Editing a nanobody against the sulfur carrier protein ThiS

The target is the bacterial sulfur carrier protein ThiS: MIELTVNGTPKPLPAPCVLRKALDELGFQGRHFAVAINGRFVPRHQYEAFHIEGGEALEVLSPMQGG

The starting nanobody, numbered sequentially along the chain: QVQLQESGGGLVAAGGSLRLSCAASGNISSIILMGWYRQAPGKERELVASIVSPRFTKYADSVKGRFTISRDNAKNTVYLAMASLKPEDTAVYYCAAAKLTDDFEWDTSVGAMDYWGQGTQVTVSS

Predicted structure:
Amino acid sequence: MIELTVNGTPKPLPAPCVLRKALDELGFQGRHFAVAINGRFVPRHQYEAFHIEGGEALEVLSPMQGG
Amino acid sequence: QVQLQESGGGLVAAGGSLRLSCAASGNISSIILMGWYRQAPGKERELVASIVSPRFTKYADSVKGRFTISRDNAKNTVYLAMASLKPEDTAVYYCAAAKLTDDFEWDTSVGAMDYWGQGTQVTVSS
């Protein structure tokens, strides 16, 4: 078990994994968000290569709601 | 098409306060970054404050501790609360916004903004 914060809330993950898998495990699917780790945005094409090891601050950020 | 409408500018004495508002309308579902910029006569337009979320804000050094950016998602509106105003804060203040992309970075440069408001004048008298 590892832990990170997700939008300011502590959340567990079973093990270290790439960001894409961490997002899936945490329930964030699709393409309508941006992701920042420890204050730095990660481009979508890097989700399969960025490793989550525990202790990170993960922010999942959505656009404005339009009509 | 996105429209940004600023309001709240005006004349205020040094040491005073103002709150600027920027209402976003139109095809705003892709907008993730909003910010306030200002341009004084003879100067280049510069960042004042930027917001992506309540936890992701940044400020120009010259306004830290005096200005606060915030966002009301229910109203699609961004605010700039300005306190302890100084004559050097005199400028036209512009609201700006940028879209979510696959390669999104929090780039606050003027050239990275996709949409601009018309501007609102803030004048701080001595």

All structures and binding outcomes here come from computer prediction, and none is measured.

1. Note re F56->M + W106->N: this improves predicted affinity for the target. In binder CDR2, M56 keeps the phenylalanine's contacts with target A36, F41 and E59 but gives up G39. In CDR3, N106 lies against target F41, as the tryptophan did. Binder R55 picks up target N7, while binder D103 loses its hydrogen bond to target H45. Slimmer side chains may fit around F41 more easily, though neither edit is tested alone. This variant becomes the current lead.

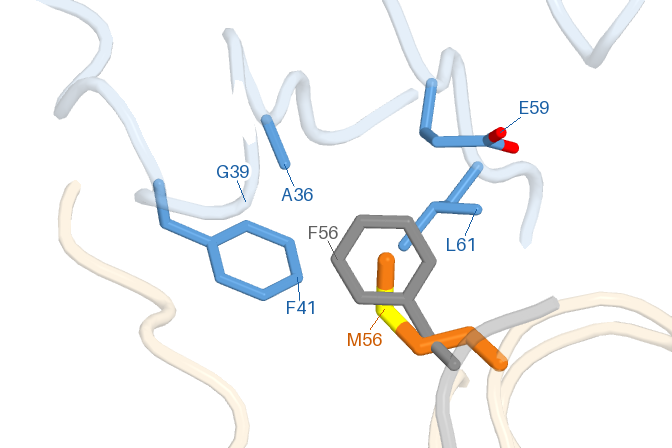
F56->M beside target A36, G39, F41, E59 and L61, with the old side chain gray, the new one orange and the target blue. The close-ups each come from a single predicted structure, whose polar contacts are dashed; a bond that most other predictions lack is treated as absent in the text.

2. The S30->E + V52->G + F104->M + E105->T variant is predicted to bind the target better. Binder positions 30 and 105 only graze the target before and after. G52 gives up most of the valine's contact with target L61, and M104 keeps target F41 but not A34. The gains are nearby: binder S53 now hydrogen-bonds to target E59, and binder I32 reaches A34, although N106 stops packing against F41. Removing the valine may let CDR2 settle closer. All four edits go into the current lead.

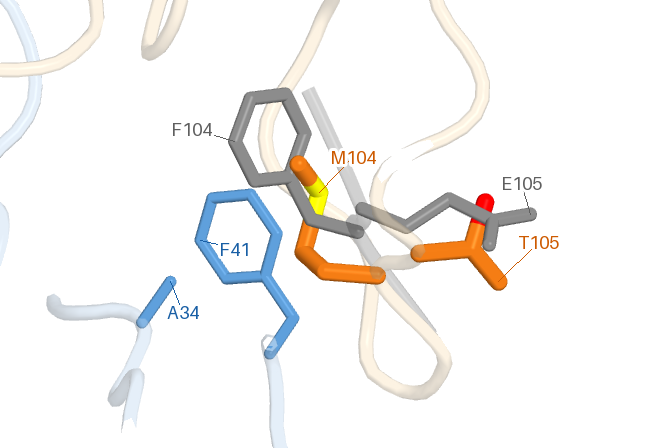
F104->M and E105->T with target A34 and F41.

3. For the S53->K + R55->Y variant, the predicted strength of binding shrinks sharply. In the current lead, binder S53 hydrogen-bonds to target E59, while R55 forms a salt bridge with it and bonds to the backbone of target N7. All of that goes. K53 makes a backbone hydrogen bond with target S62 instead, and Y55 merely rests on target N7 and G8. Losing the partners for E59 probably matters, and a lysine nearby does not replace them.

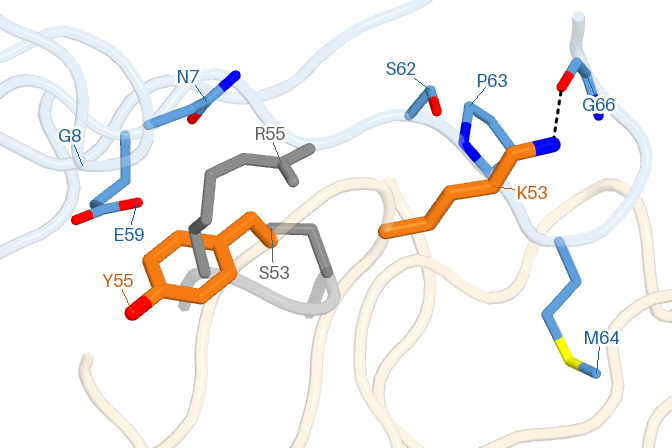
R55->Y and S53->K with target N7, G8, E59 and S62 to M64, the old binder laid onto the new pose.

4. Binding-wise, the I28->L + I31->K + I32->L + D102->S variant is predicted to be badly impaired. The model cannot place it reliably, so only the old contacts offer clues. Binder I28 and I31 cover target M64, I32 lies along target L61 to P63, and D102 forms salt bridges with target R31 and R44. Adding charge beside M64 and removing it beside the arginines are both plausible causes.

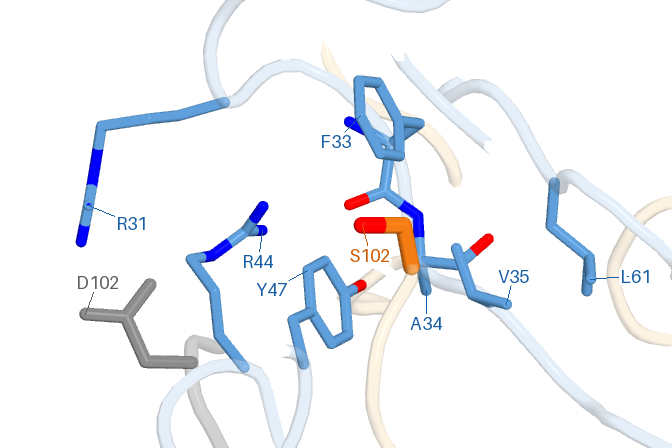
D102->S near target R31, F33, A34 and R44, the variant laid onto the earlier design's pose.

5. Note re S53->T + D102->T: this weakens predicted affinity. Binder T53 keeps the hydrogen bond to target E59 and adds contact with L61. T102 keeps the backbone hydrogen bond and packing with target R44, but a neutral side chain cannot form the salt bridges to R31 and R44. The missing charge is the likelier explanation.

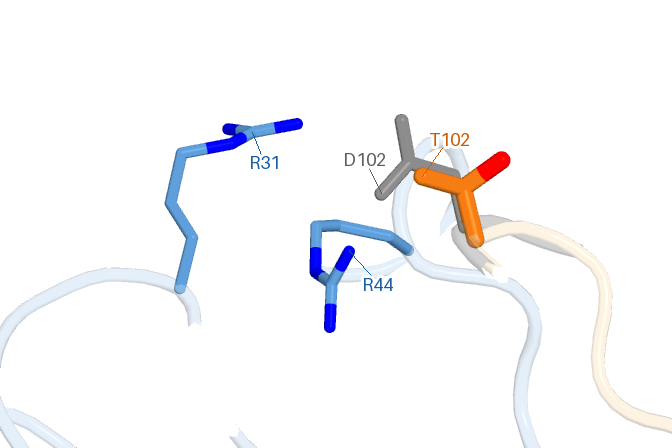
D102->T with target R31 and R44.

6. The I32->M + G52->L variant is expected to bind the target far worse. Binder M32 still follows target L61 to P63 but loses A34, and L52 presses on target F41 where glycine had no side chain. Binder S53 no longer packs against target E59, and N106 loses the hydrogen bonds it makes in the current lead to the target backbone at G39 and F41. The extra bulk may be pushing neighboring loops out of place.

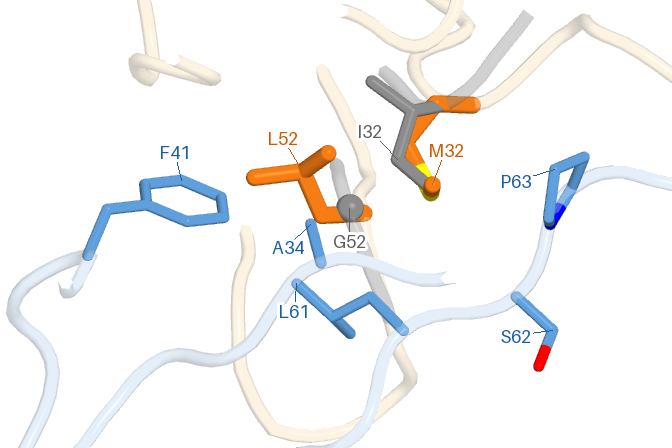
I32->M and G52->L with target A34, F41, L61, S62 and P63.

7. For the S29->L + I31->L variant, the computed strength of binding shrinks. Binder L29 makes more contact than the serine did, touching target Q65 and G66 and forming a backbone hydrogen bond with target H32. L31 keeps the isoleucine's packing and backbone bond with target M64. Binder framework residue N76 trades its contact with M64 for a hydrogen bond to the Q65 backbone. Poorer cover of M64 may count, but the contacts do not clearly explain the drop.

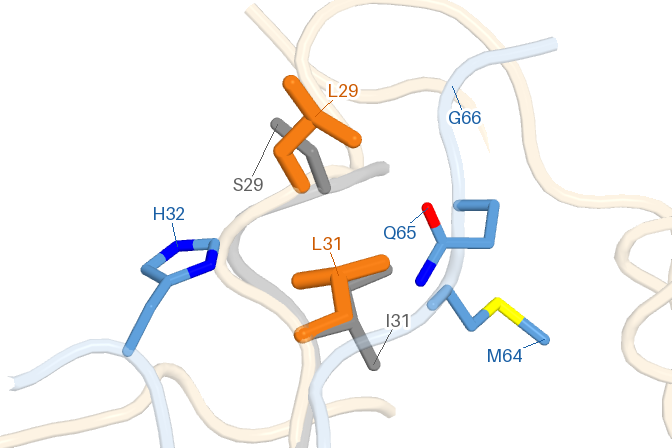
S29->L and I31->L with target H32, M64, Q65 and G66.

8. Binding-wise, S29->Y + S53->R + L100->Y + D102->T is predicted to be severely impaired. No dependable pose emerges. The edits replace the small S53 at target E59, enlarge L100 where it lies on target H32, F33 and A34, and put a ring beside the target's C-terminal tail. They also remove the charge at 102, as in round 5. Crowding and lost charge could both contribute.

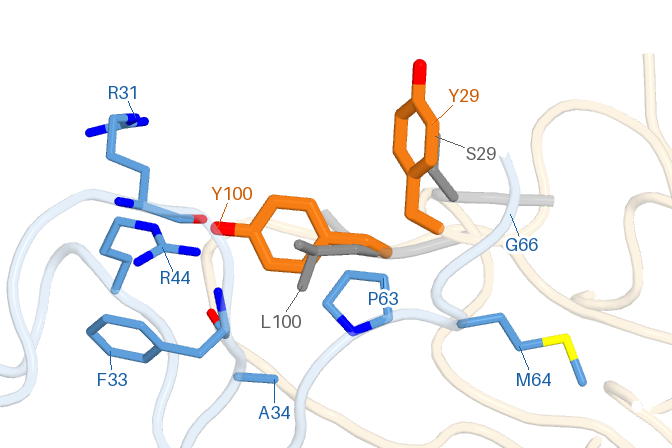
L100->Y and S29->Y near target F33, A34, P63, M64 and G66, the variant laid onto the earlier design's pose.

9. Note re M104->F + N106->D: this greatly weakens modelled affinity. The restored binder F104 touches target A34 as well as F41. D106 lies against F41 but loses the asparagine's hydrogen bonds to the G39 and F41 backbone. Aspartate cannot donate a hydrogen bond from its side chain as asparagine can, which may explain that loss. CDR2 suffers too: S53 lets go of target E59, and R55 loses its bond to target N7.

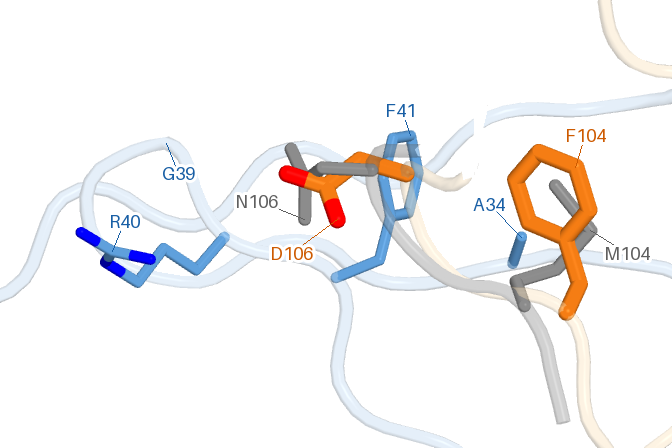
M104->F and N106->D with target A34, G39, R40 and F41.

10. The I28->L + G52->A + R55->A + M104->L variant is predicted to bind much worse. Binder A55 is too short to do more than brush target E59, so the salt bridge and the bond to N7 disappear, and S53 also loses E59. The other changes look milder: L28 drops target G66, A52 skims F41 and L61, and L104 stays on F41. Binder A24 also leaves target M64. As in round 3, abandoning E59 is a likely cause.

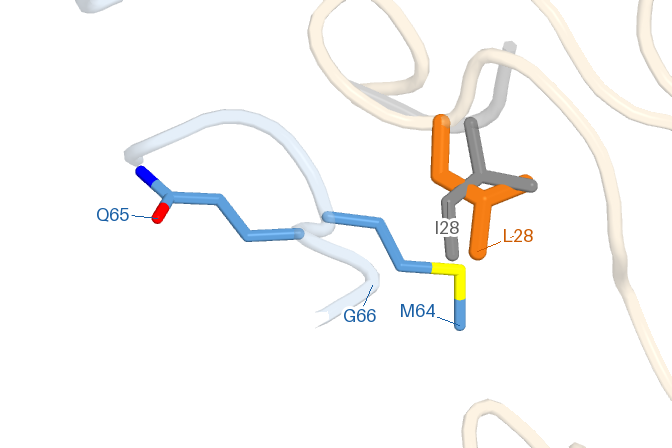
I28->L with target M64, Q65 and G66.

11. For the G52->A + R55->Y variant, the expected strength of binding shrinks. Binder Y55 covers target N7, G8 and E59 but makes neither the arginine's salt bridge nor its hydrogen bond. With A52 next door, binder S53 loses its packing on E59 but keeps its hydrogen bond. That surviving bond may be why the drop is smaller than in rounds 3 and 10.

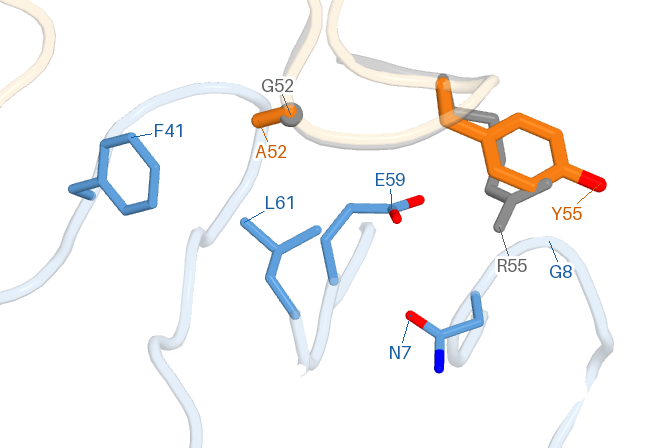
R55->Y and G52->A with target N7, G8, F41, E59 and L61.

12. Binding-wise, T101->V + D102->M + T105->D + N106->Y is predicted to be heavily impaired. The model finds no convincing placement. Binder T101 and T105 hardly touch the target in the current lead, whereas D102 pairs with target R31 and R44, and N106 bonds to the target backbone at G39 and F41. Replacing those polar anchors of CDR3 is the more plausible cause.

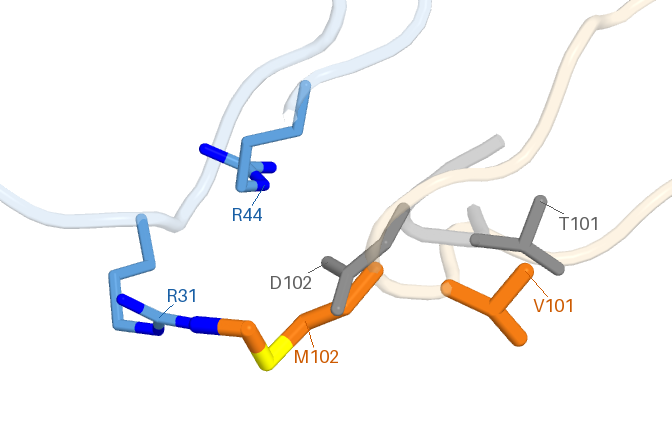
D102->M and T101->V with target R31 and R44.

13. Note re I28->Y + D103->W: this weakens predicted affinity. Binder Y28 keeps target M64 and G66 but loses Q65. W103 rests against target H45, where the aspartate only skimmed P43, and binder L33 gains contact with target F41. The added contacts bring no net benefit, and the reason for the drop is unclear.

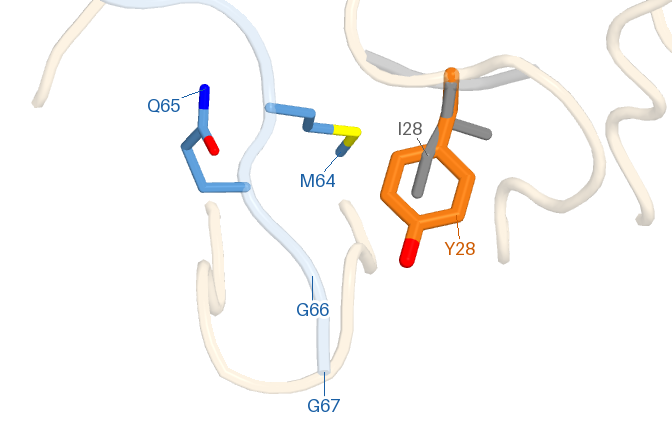
I28->Y with target M64, Q65, G66 and G67.

14. The G52->V + R55->H + M56->S + N106->F variant is expected to bind far worse. Its pose is too uncertain to read. Histidine is shorter than binder R55 and usually neutral, so it is a poor substitute at target E59. Serine removes most of the nonpolar surface that M56 offers target A36, F41 and L61. Bulk also returns at 52, and the amide at 106 goes, so no single edit can be blamed.

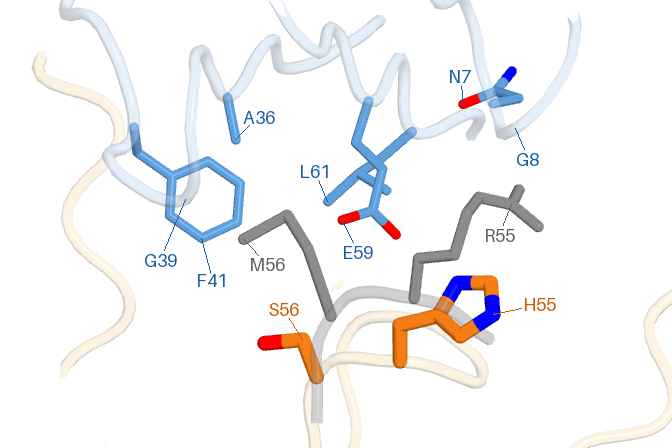
M56->S and R55->H with target N7, G8, A36, G39, F41, E59 and L61.

15. For the I32->L + L33->I variant, the predicted strength of binding grows. In CDR1, L32 keeps target L61, S62 and P63 and exchanges A34 for F41. I33 also settles on F41, where the leucine had no steady contact, and binder S53 gains target L61. Shifting the side-chain branch points seems to fit this hydrophobic patch better without adding volume. I32->L also appears in round 4, which suggests that the other edits there, or the absence of I33, caused that loss. This variant becomes the current lead.

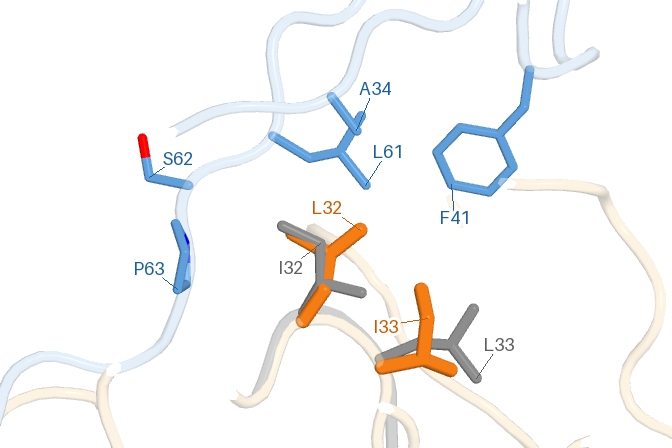
I32->L and L33->I with target A34, F41, L61, S62 and P63.

16. Binding-wise, the L100->I + D102->Y variant is predicted to be strongly impaired. Binder I100 touches the same target residues as the leucine: H32, F33, A34 and P63. Y102 keeps the backbone bond to target R44 and reaches H45, but the salt bridges to R31 and R44 are gone. Every variant lacking D102 has fared worse, which points to the charge, though that position is never edited alone.

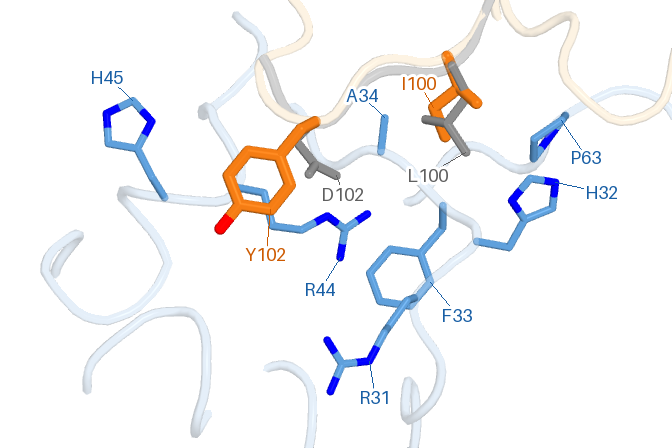
L100->I and D102->Y with target R31 to A34, R44, H45 and P63.

17. Note re M56->L + N106->R: this sharply weakens computed affinity. Binder L56 keeps target A36, F41 and L61 and swaps E59 for G39. R106 makes only glancing contact with F41 and loses the hydrogen bonds to the target backbone. Binder S53 also leaves L61, and D103 loses the bond to target H45 that it has regained in the current lead. Arginine can donate hydrogen bonds, but it may be too long for this spot.

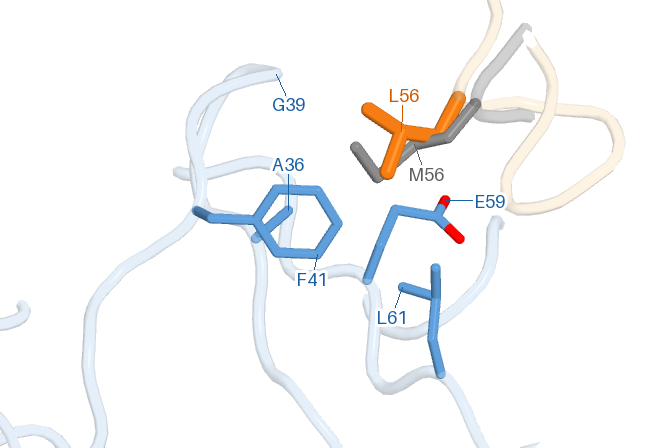
M56->L with target A36, G39, F41, E59 and L61.

18. The I33->D + M56->N variant is predicted to bind much worse. The model gives no trustworthy pose. Binder I33 and M56 both lie against target F41 in the current lead, and M56 also covers A36 and L61. Burying a charge and an amide on that greasy surface would mean stripping them of water for little return, which probably explains the result.

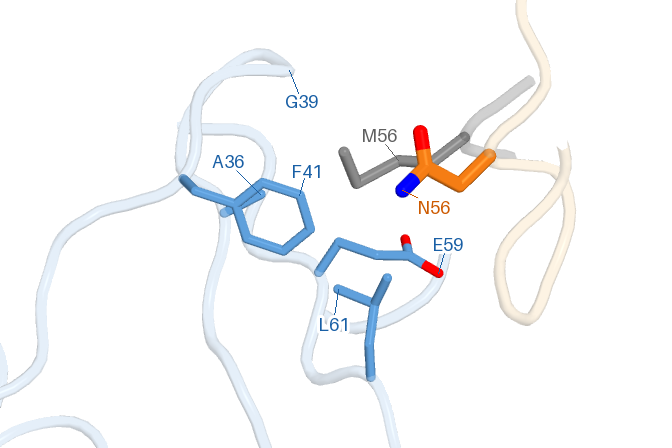
M56->N near target A36, G39, F41, E59 and L61, the variant laid onto the earlier design's pose.

The best design overall is the round 15 variant, which combines the edits of rounds 1, 2 and 15. It is predicted to bind far better than the starting nanobody, and its interface is modelled with confidence.

Its sequence is: QVQLQESGGGLVAAGGSLRLSCAASGNISEILIMGWYRQAPGKERELVASIGSPRMTKYADSVKGRFTISRDNAKNTVYLAMASLKPEDTAVYYCAAAKLTDDMTNDTSVGAMDYWGQGTQVTVSS

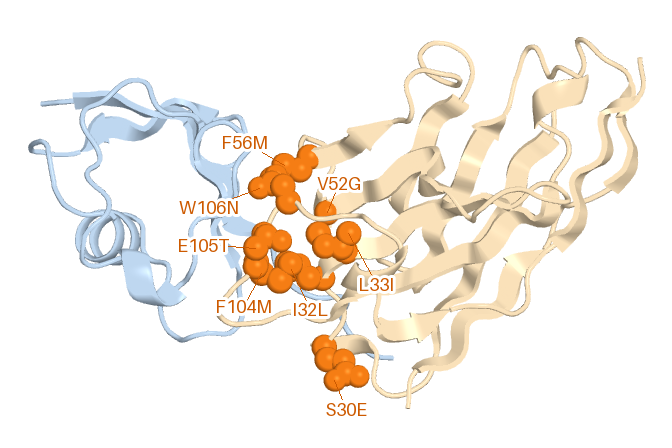
The whole final complex, with the target pale blue, the binder pale orange and the side chains that differ from the start as orange spheres.

For this target, the predictions favor medium-sized nonpolar side chains over the patch formed by target A34, A36, F41 and L61, supplied by binder L32, I33, M56, L100 and M104. They also favor keeping target M64 enclosed by binder A24, I28, I31, M34 and N76, with the backbone hydrogen bond from I31 intact.

Around that core, they favor specific polar partners: an aspartate at binder 102 for target R31 and R44, an arginine at 55 and a small hydroxyl at 53 for target E59, and an asparagine at 106 for the target backbone at G39 and F41. Glycine at 52 appears to leave CDR2 the room it needs.

The predictions disfavor removing the charge at 55 or 102, replacing N106, adding bulk at 52 or 53, and putting polar side chains at 33 or 56. Larger residues at 28, 29 and 103 bring no predicted gain, even where they add contacts. Since every round combines edits, each of these position-level preferences is an inference.